Nanobody variants against a glutaredoxin domain protein

The target is a glutaredoxin domain-containing protein from Alteromonadales. Its binding site centers on a tryptophan and the cysteine, proline and tyrosine that follow it, with neighboring loops and several charged residues around them.

Target sequence: MDNQNSWAHKIKEVISYGLIVTVGLAMGYGVKYGIEKYNEEPAFIQTNTQAHFENTNNKVVIYTTQWCPYCKKAKKFLTEKNIAFTERDIELGDKTIDDLFASINSPGVPKIVIGNVIINGFNTQLITKNLNDQTLL

Starting nanobody (VHH) sequence: QVQLVETGGGLVQPGGSLRLSCTASGFTSSNSYMYWVRQAPGKGLEWLSGINLANGPTSYARSVKGRFTISRDNAKNTLYLQMNSLQPDDTAVYFCVKARASNGYVSLKKYWGQGTQVTVSS

A model of the two together, with the target as the first chain:
Amino acid sequence: MDNQNSWAHKIKEVISYGLIVTVGLAMGYGVKYGIEKYNEEPAFIQTNTQAHFENTNNKVVIYTTQWCPYCKKAKKFLTEKNIAFTERDIELGDKTIDDLFASINSPGVPKIVIGNVIINGFNTQLITKNLNDQTLL
Amino acid sequence: QVQLVETGGGLVQPGGSLRLSCTASGFTSSNSYMYWVRQAPGKGLEWLSGINLANGPTSYARSVKGRFTISRDNAKNTLYLQMNSLQPDDTAVYFCVKARASNGYVSLKKYWGQGTQVTVSS
Repeated sequence: MDNQNSWAHKIKEVISYGLIVTVGLAMGYGVKYGIEKYNEEPAFIQTNTQAHFENTNNKVVIYTTQWCPYCKKAKKFLTEKNIAFTERDIELGDKTIDDLFASINSPGVPKIVIGNVIINGFNTQLITKNLNDQTLL
Repeated sequence: QVQLVETGGGLVQPGGSLRLSCTASGFTSSNSYMYWVRQAPGKGLEWLSGINLANGPTSYARSVKGRFTISRDNAKNTLYLQMNSLQPDDTAVYFCVKARASNGYVSLKKYWGQGTQVTVSS
């Protein structure tokens, strides 16, 4: 009888340690998720974009790198819709491009500038919306 | 701190195959884009293939499509490049690179491996 109670107590201790470990893992993933969500870049920024258009007649500017697959997709999407755009490769070492890209204060590609909006990444819904807002479609 | 180590390079005859491996330490994020580039003697960097580790698409440069296959083993924190039908102009140092990725977006903060030499010669 007493051995059954002692055995049950030991099993409860193992389950308690398992729950502590499980809660610790869940809190660790929760903190990681929260940090990632807090640091997540917004899908777009509405701001003054005048500087990005000073040296082009095109109504769309895209900041790219050669290795970025989403940059390739964004250019293909714009080309298929017959949208003229200015491509600025941020790895050419061009100081004017470097200064313009740095002014966005958001490190990543592609950046797609349309009207007063800078779109972070290849997002066909946001690109199409902003093209329509500028009467380019 | 993320560190990348490439292995699997070496000397191979034309038409042969190699499998490159890139093992990441500290690599835990599913929001990562990993890719292979190479640098042939006297040439610049050429992007070859990339994969988004969070179930994103794979992609290939035209020069290697159909011959090279990128894959991953997340349990081993390892990225692979299977290279088939190798020719002398595939001779280069091959690098593994990691960047943070999100939906449609790749961060410019990159981590590089040391590179592994691949030589294709008779």

All structures and binding effects here are computed, not measured. Residues are numbered sequentially along each chain, without an antibody numbering scheme.

At the start, binder Tyr33, Tyr35, Trp47, Val106, Leu108 and Lys110 surround target Trp67, while the CDR3 loop makes backbone hydrogen bonds with target Val109 and Phe122. Each variant is made from, and compared with, the working design, meaning the best so far. A mutation carries forward only where stated.

What does V106Y, in CDR3, do to the starting design?

Prediction: It is expected to hurt. Binder Val106 rests against target Trp67 and Tyr70 and shares a backbone hydrogen bond with target Val109. The tyrosine variant cannot be placed reliably, so its contacts are unknown, but the ring may be too large for this spot.

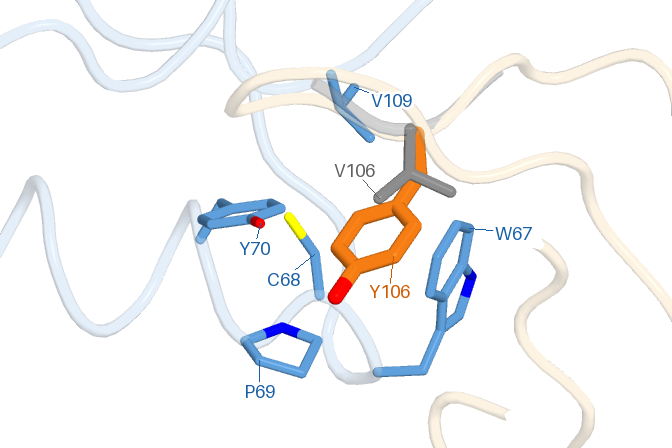
V106Y near target Trp67, Tyr70 and Val109, with the old side chain gray, the new one orange and target residues blue. Throughout, dashed lines are the polar contacts of just the one model drawn; the text counts only contacts that most of the models share.

How does G104M, also in CDR3, fare?

Prediction: The variant scores below the working design. Binder Gly104 pairs its backbone with that of target Phe122, whereas the methionine variant has no dependable modelled position. Glycine may allow a close approach or loop shape that a side chain hinders.

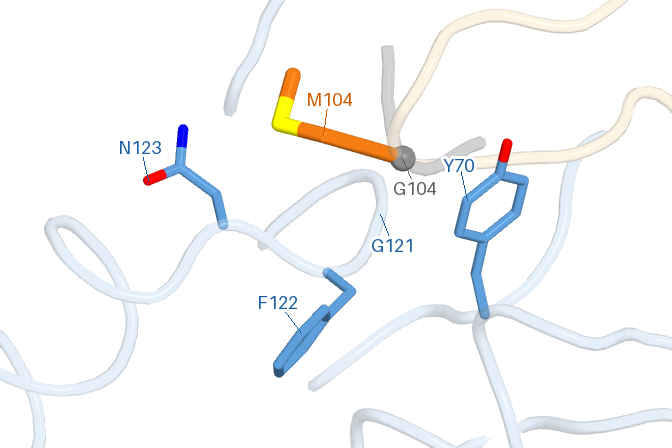
G104M beside target Tyr70, Gly121 and Phe122.

What happens with proline in CDR3, as V106P?

Prediction: The predicted effect is strongly negative. How this variant would sit on the target is uncertain. Proline restricts the backbone and lacks an amide hydrogen, so it plausibly disrupts the pairing that valine makes with target Val109.

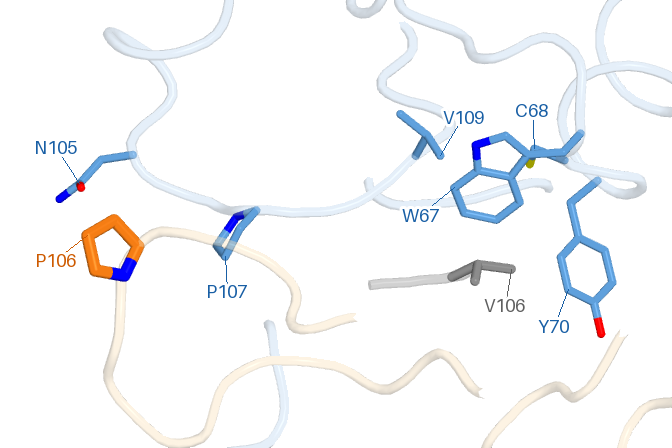
V106P laid onto the earlier design's pose, near target Trp67, Tyr70 and Val109.

Does Y105R, trading a CDR3 ring for a positive charge, help or hurt?

Prediction: It is expected to help greatly, and it enters the working design. The tyrosine lies against target Glu41 and Gly108, while arginine rests on target Asn120 and hydrogen-bonds to its backbone. Elsewhere, binder Trp47, Ala99 and Val106 gain contact with target Lys72, Trp67 and Cys68, respectively, although binder Leu108 leaves Trp67. A long hydrogen-bond donor may let the whole interface settle better.

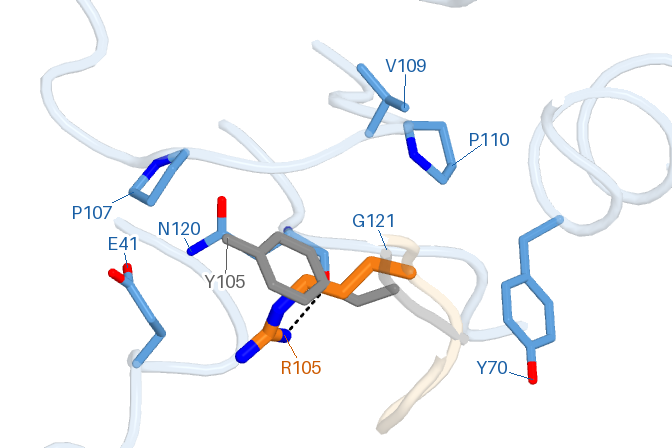
Y105R among target Glu41, Asn120 and Gly121.

What comes of K110R, which keeps a positive charge in CDR3?

Prediction: This is a predicted gain, and it carries forward. Both side chains touch target Trp67 and form a salt bridge with target Glu91, and binder Leu108 now regains its Trp67 contact. Arginine's flat, broad charged group may fit the ring and the carboxylate better than lysine's amine does.

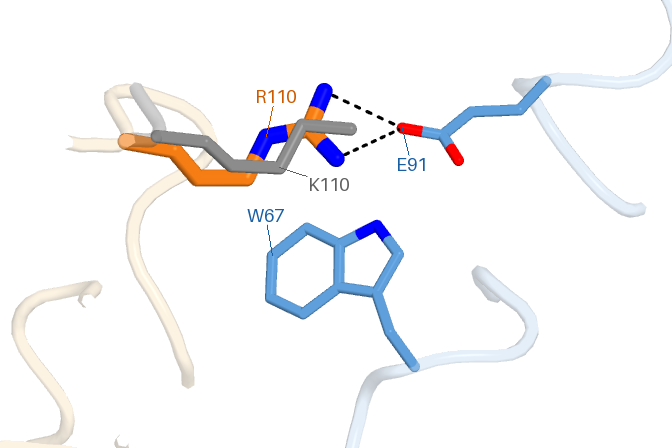
K110R with target Trp67 and Glu91.

What if R105G removes a CDR3 side chain?

Prediction: The variant is less likely to bind, by the model. Arginine's hydrogen bond to the target Asn120 backbone disappears, and glycine only grazes target Tyr70, Val109, Pro110 and Gly121. Binder Val106 also loses contact with target Pro69. This position seems to need reach.

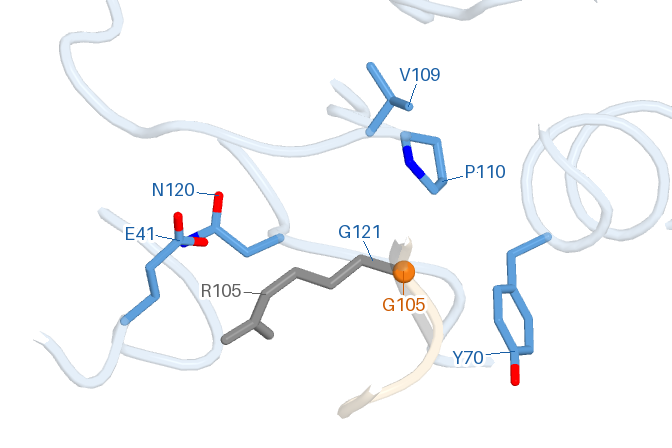
R105G near target Tyr70, Val109 and Asn120.

With binder Arg110 in place, how does the reversal R105Y compare?

Prediction: It scores below the working design. Tyrosine returns to target Glu41 and Gly108, giving up the bond to target Asn120. Binder Leu108 gains packing and a backbone hydrogen bond with target Pro107, but binder Val106 loses target Cys68. The new contacts apparently do not replace what arginine supplies.

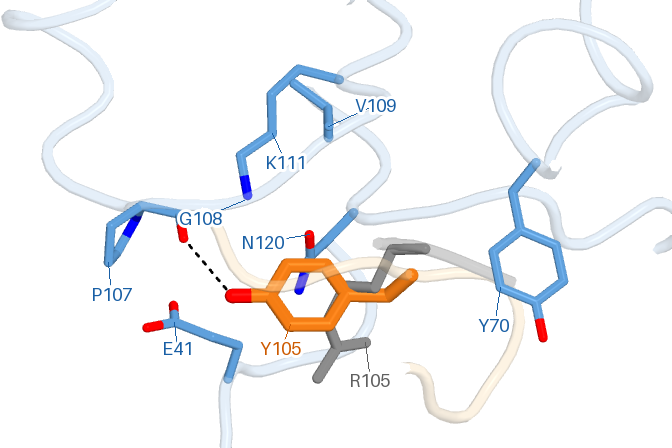
R105Y among target Glu41, Pro107, Gly108 and Asn120.

What is the effect of adding a ring to CDR3 with G104Y?

Prediction: A large predicted loss follows. Tyrosine keeps glycine's backbone hydrogen bond with target Phe122 and adds packing against target Tyr70 and Phe122, so the contacts do not explain the result. Together with the methionine variant, it suggests that the loop depends on glycine's small size or flexibility.

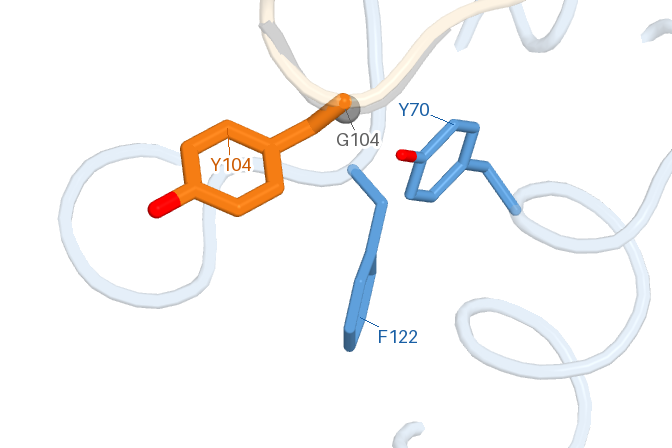
G104Y with target Tyr70 and Phe122.

How does T58P, in CDR2, compare?

Prediction: It scores about level and is not kept. Threonine touches target Pro69, whereas proline makes no consistent contact with the target. Binder Arg105 meanwhile gains packing against target Glu41. The threonine contact may be minor, or the two changes may offset each other.

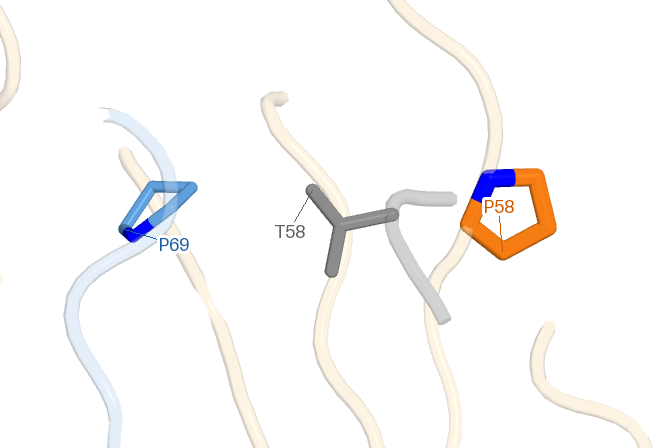
T58P near target Pro69.

What does enlarging a CDR1 aromatic through Y33W do?

Prediction: It is expected to hurt badly. Like tyrosine, tryptophan lies against target Trp67 and Pro69 and hydrogen-bonds to the Trp67 backbone. However, binder Trp47 loses target Lys72, and binder Asn52 loses its hydrogen bond to target Tyr70. The larger ring may hold its own place by displacing its neighbors.

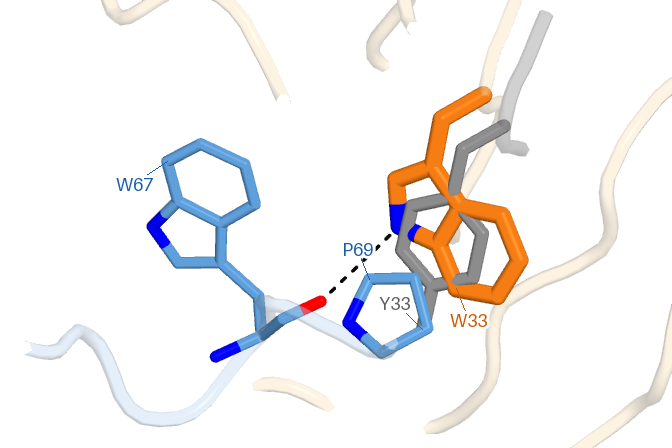
Y33W beside target Trp67 and Pro69.

What follows when N52E puts a negative charge in CDR2?

Prediction: The predicted effect is positive, and the mutation joins the working design. Glutamate preserves asparagine's hydrogen bond to target Tyr70, adds packing against target Pro69 and Tyr70, and forms a salt bridge with target Lys73. The closer packing may account for the gain, though this variant cannot separate it from the charge.

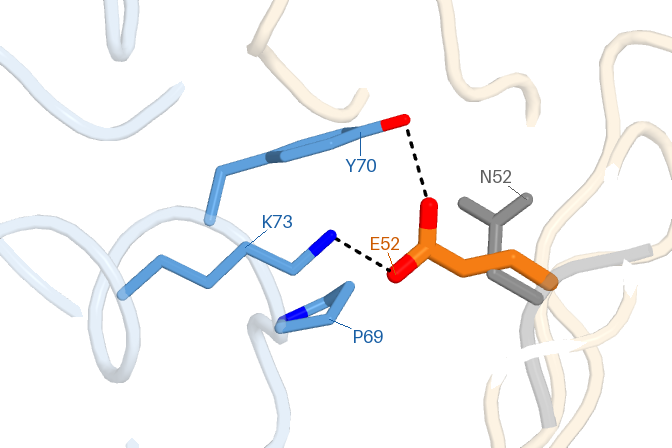
N52E with target Pro69, Tyr70 and Lys73.

How does an aromatic ring fare late in CDR3, as R110Y?

Prediction: The variant scores far below the working design. Arginine's salt bridge with target Glu91 and its contact with target Trp67 are lost, and tyrosine merely brushes target Thr65 and Glu91. Binder Val37 and Leu45 now reach Trp67, but binder Tyr33 loses its hold on that residue and binder Trp47 loses target Lys72. The charge pair probably helps keep the surrounding contacts aligned.

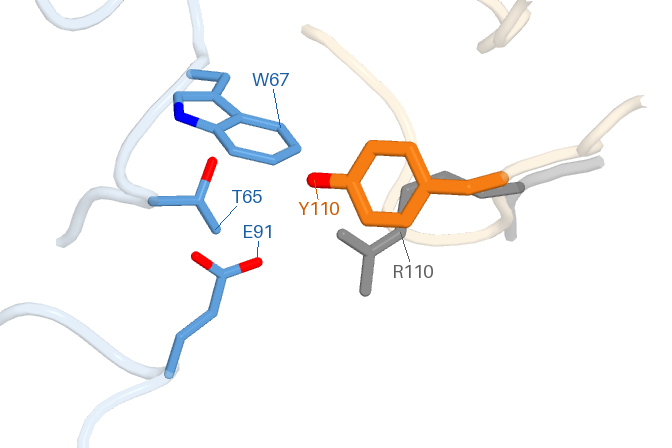
R110Y near target Thr65, Trp67 and Glu91.

What about A101W, a change from small to large in CDR3?

Prediction: By the model, this variant is much less likely to bind. Alanine scarcely reaches target Tyr70, while tryptophan packs against it. That added contact does not account for the drop, though the bulk may strain the loop.

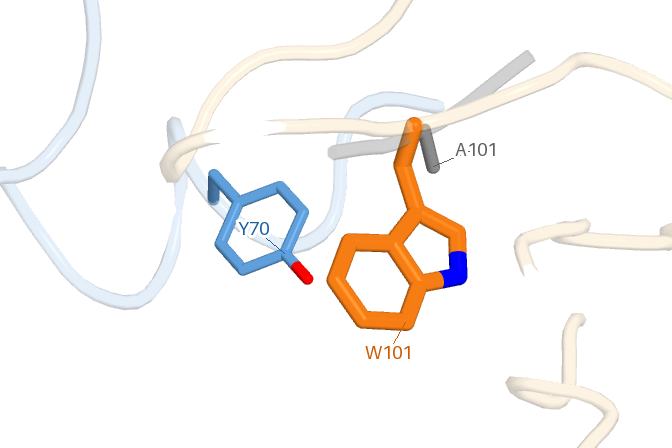
A101W beside target Tyr70.

What does R105G do now that the binder carries Glu52?

Prediction: It is again a predicted loss. In this working design, arginine forms a salt bridge with target Glu41 and rests on target Asn120. Glycine makes only glancing contact with target Tyr70, Val109, Pro110 and Gly121, so the long side chain appears useful in both backgrounds.

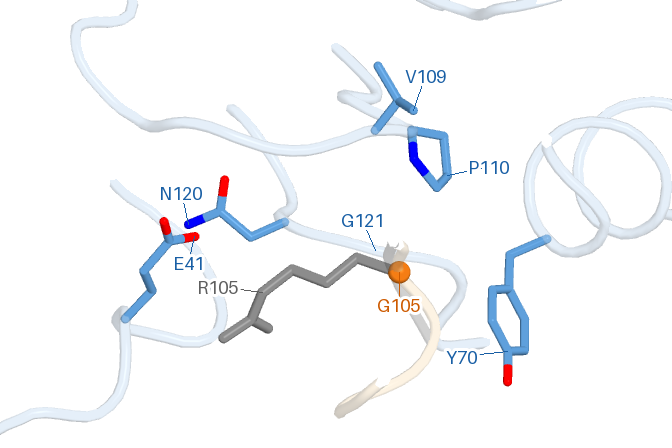
R105G with target Glu41, Pro110 and Asn120.

Does Y35K, in CDR1, help or hurt?

Prediction: Its predicted effect is strongly negative. Lysine still touches target Trp67, as tyrosine does, but binder Trp47, Ala99 and Val106 lose their respective contacts with target Lys72, Trp67 and Cys68. A flexible, charged chain is probably a poor substitute for a ring within this largely nonpolar cluster.

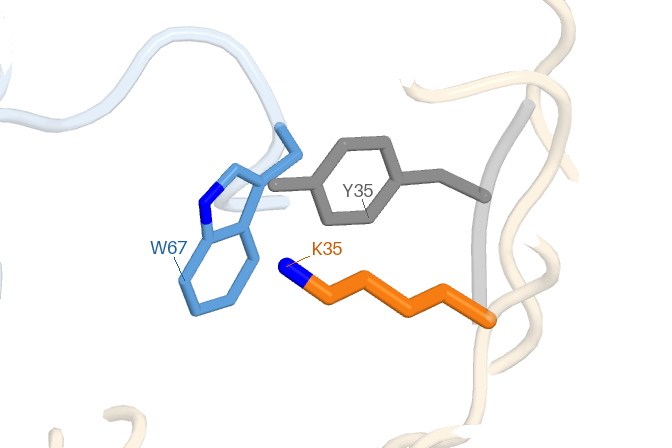
Y35K beside target Trp67.

What happens when E52I puts a nonpolar side chain in CDR2?

Prediction: The predicted effect is about neutral, and glutamate stays. Isoleucine keeps the packing against target Pro69 and Tyr70 but lacks the hydrogen bond to Tyr70 and the salt bridge with target Lys73. Binder Ala99 also loses target Trp67. This suggests that packing matters more here than charge does.

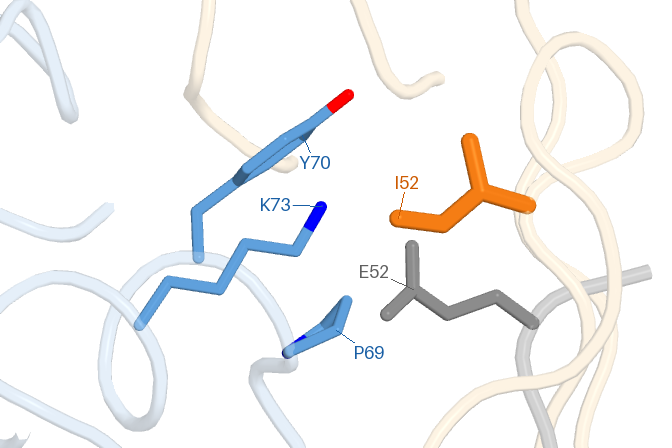
E52I among target Pro69, Tyr70 and Lys73.

The best design overall is N52E+Y105R+K110R. It scores far above the start, and its interface is predicted with confidence.

Final sequence: QVQLVETGGGLVQPGGSLRLSCTASGFTSSNSYMYWVRQAPGKGLEWLSGIELANGPTSYARSVKGRFTISRDNAKNTLYLQMNSLQPDDTAVYFCVKARASNGRVSLKRYWGQGTQVTVSS

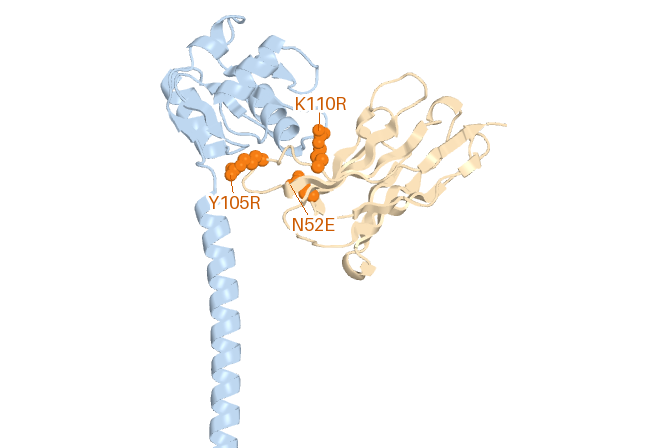
The final complex, with the target pale blue, the binder pale orange and the side chains of N52E+Y105R+K110R as orange spheres.

The predictions favor a binder that encloses target Trp67 with aromatic Tyr33, Tyr35 and Trp47 and aliphatic Ala99, Val106 and Leu108, although only positions 33, 35 and 106 of these are varied here. In CDR3, they favor glycine at 104 and compact valine at 106, whose backbones pair with target Phe122 and Val109. Arginine is preferred at binder position 105, reaching target Glu41 and Asn120, and at 110, joining target Trp67 and Glu91. Binder position 52 suits a side chain that packs against target Pro69 and Tyr70, with glutamate and isoleucine about equal.

The changes to avoid in the binder, by these predictions, are added bulk at 33, 101, 104 or 106, proline at 106, lysine at 35, and loss of either arginine. A larger side chain can touch more of this target and still be expected to bind less well.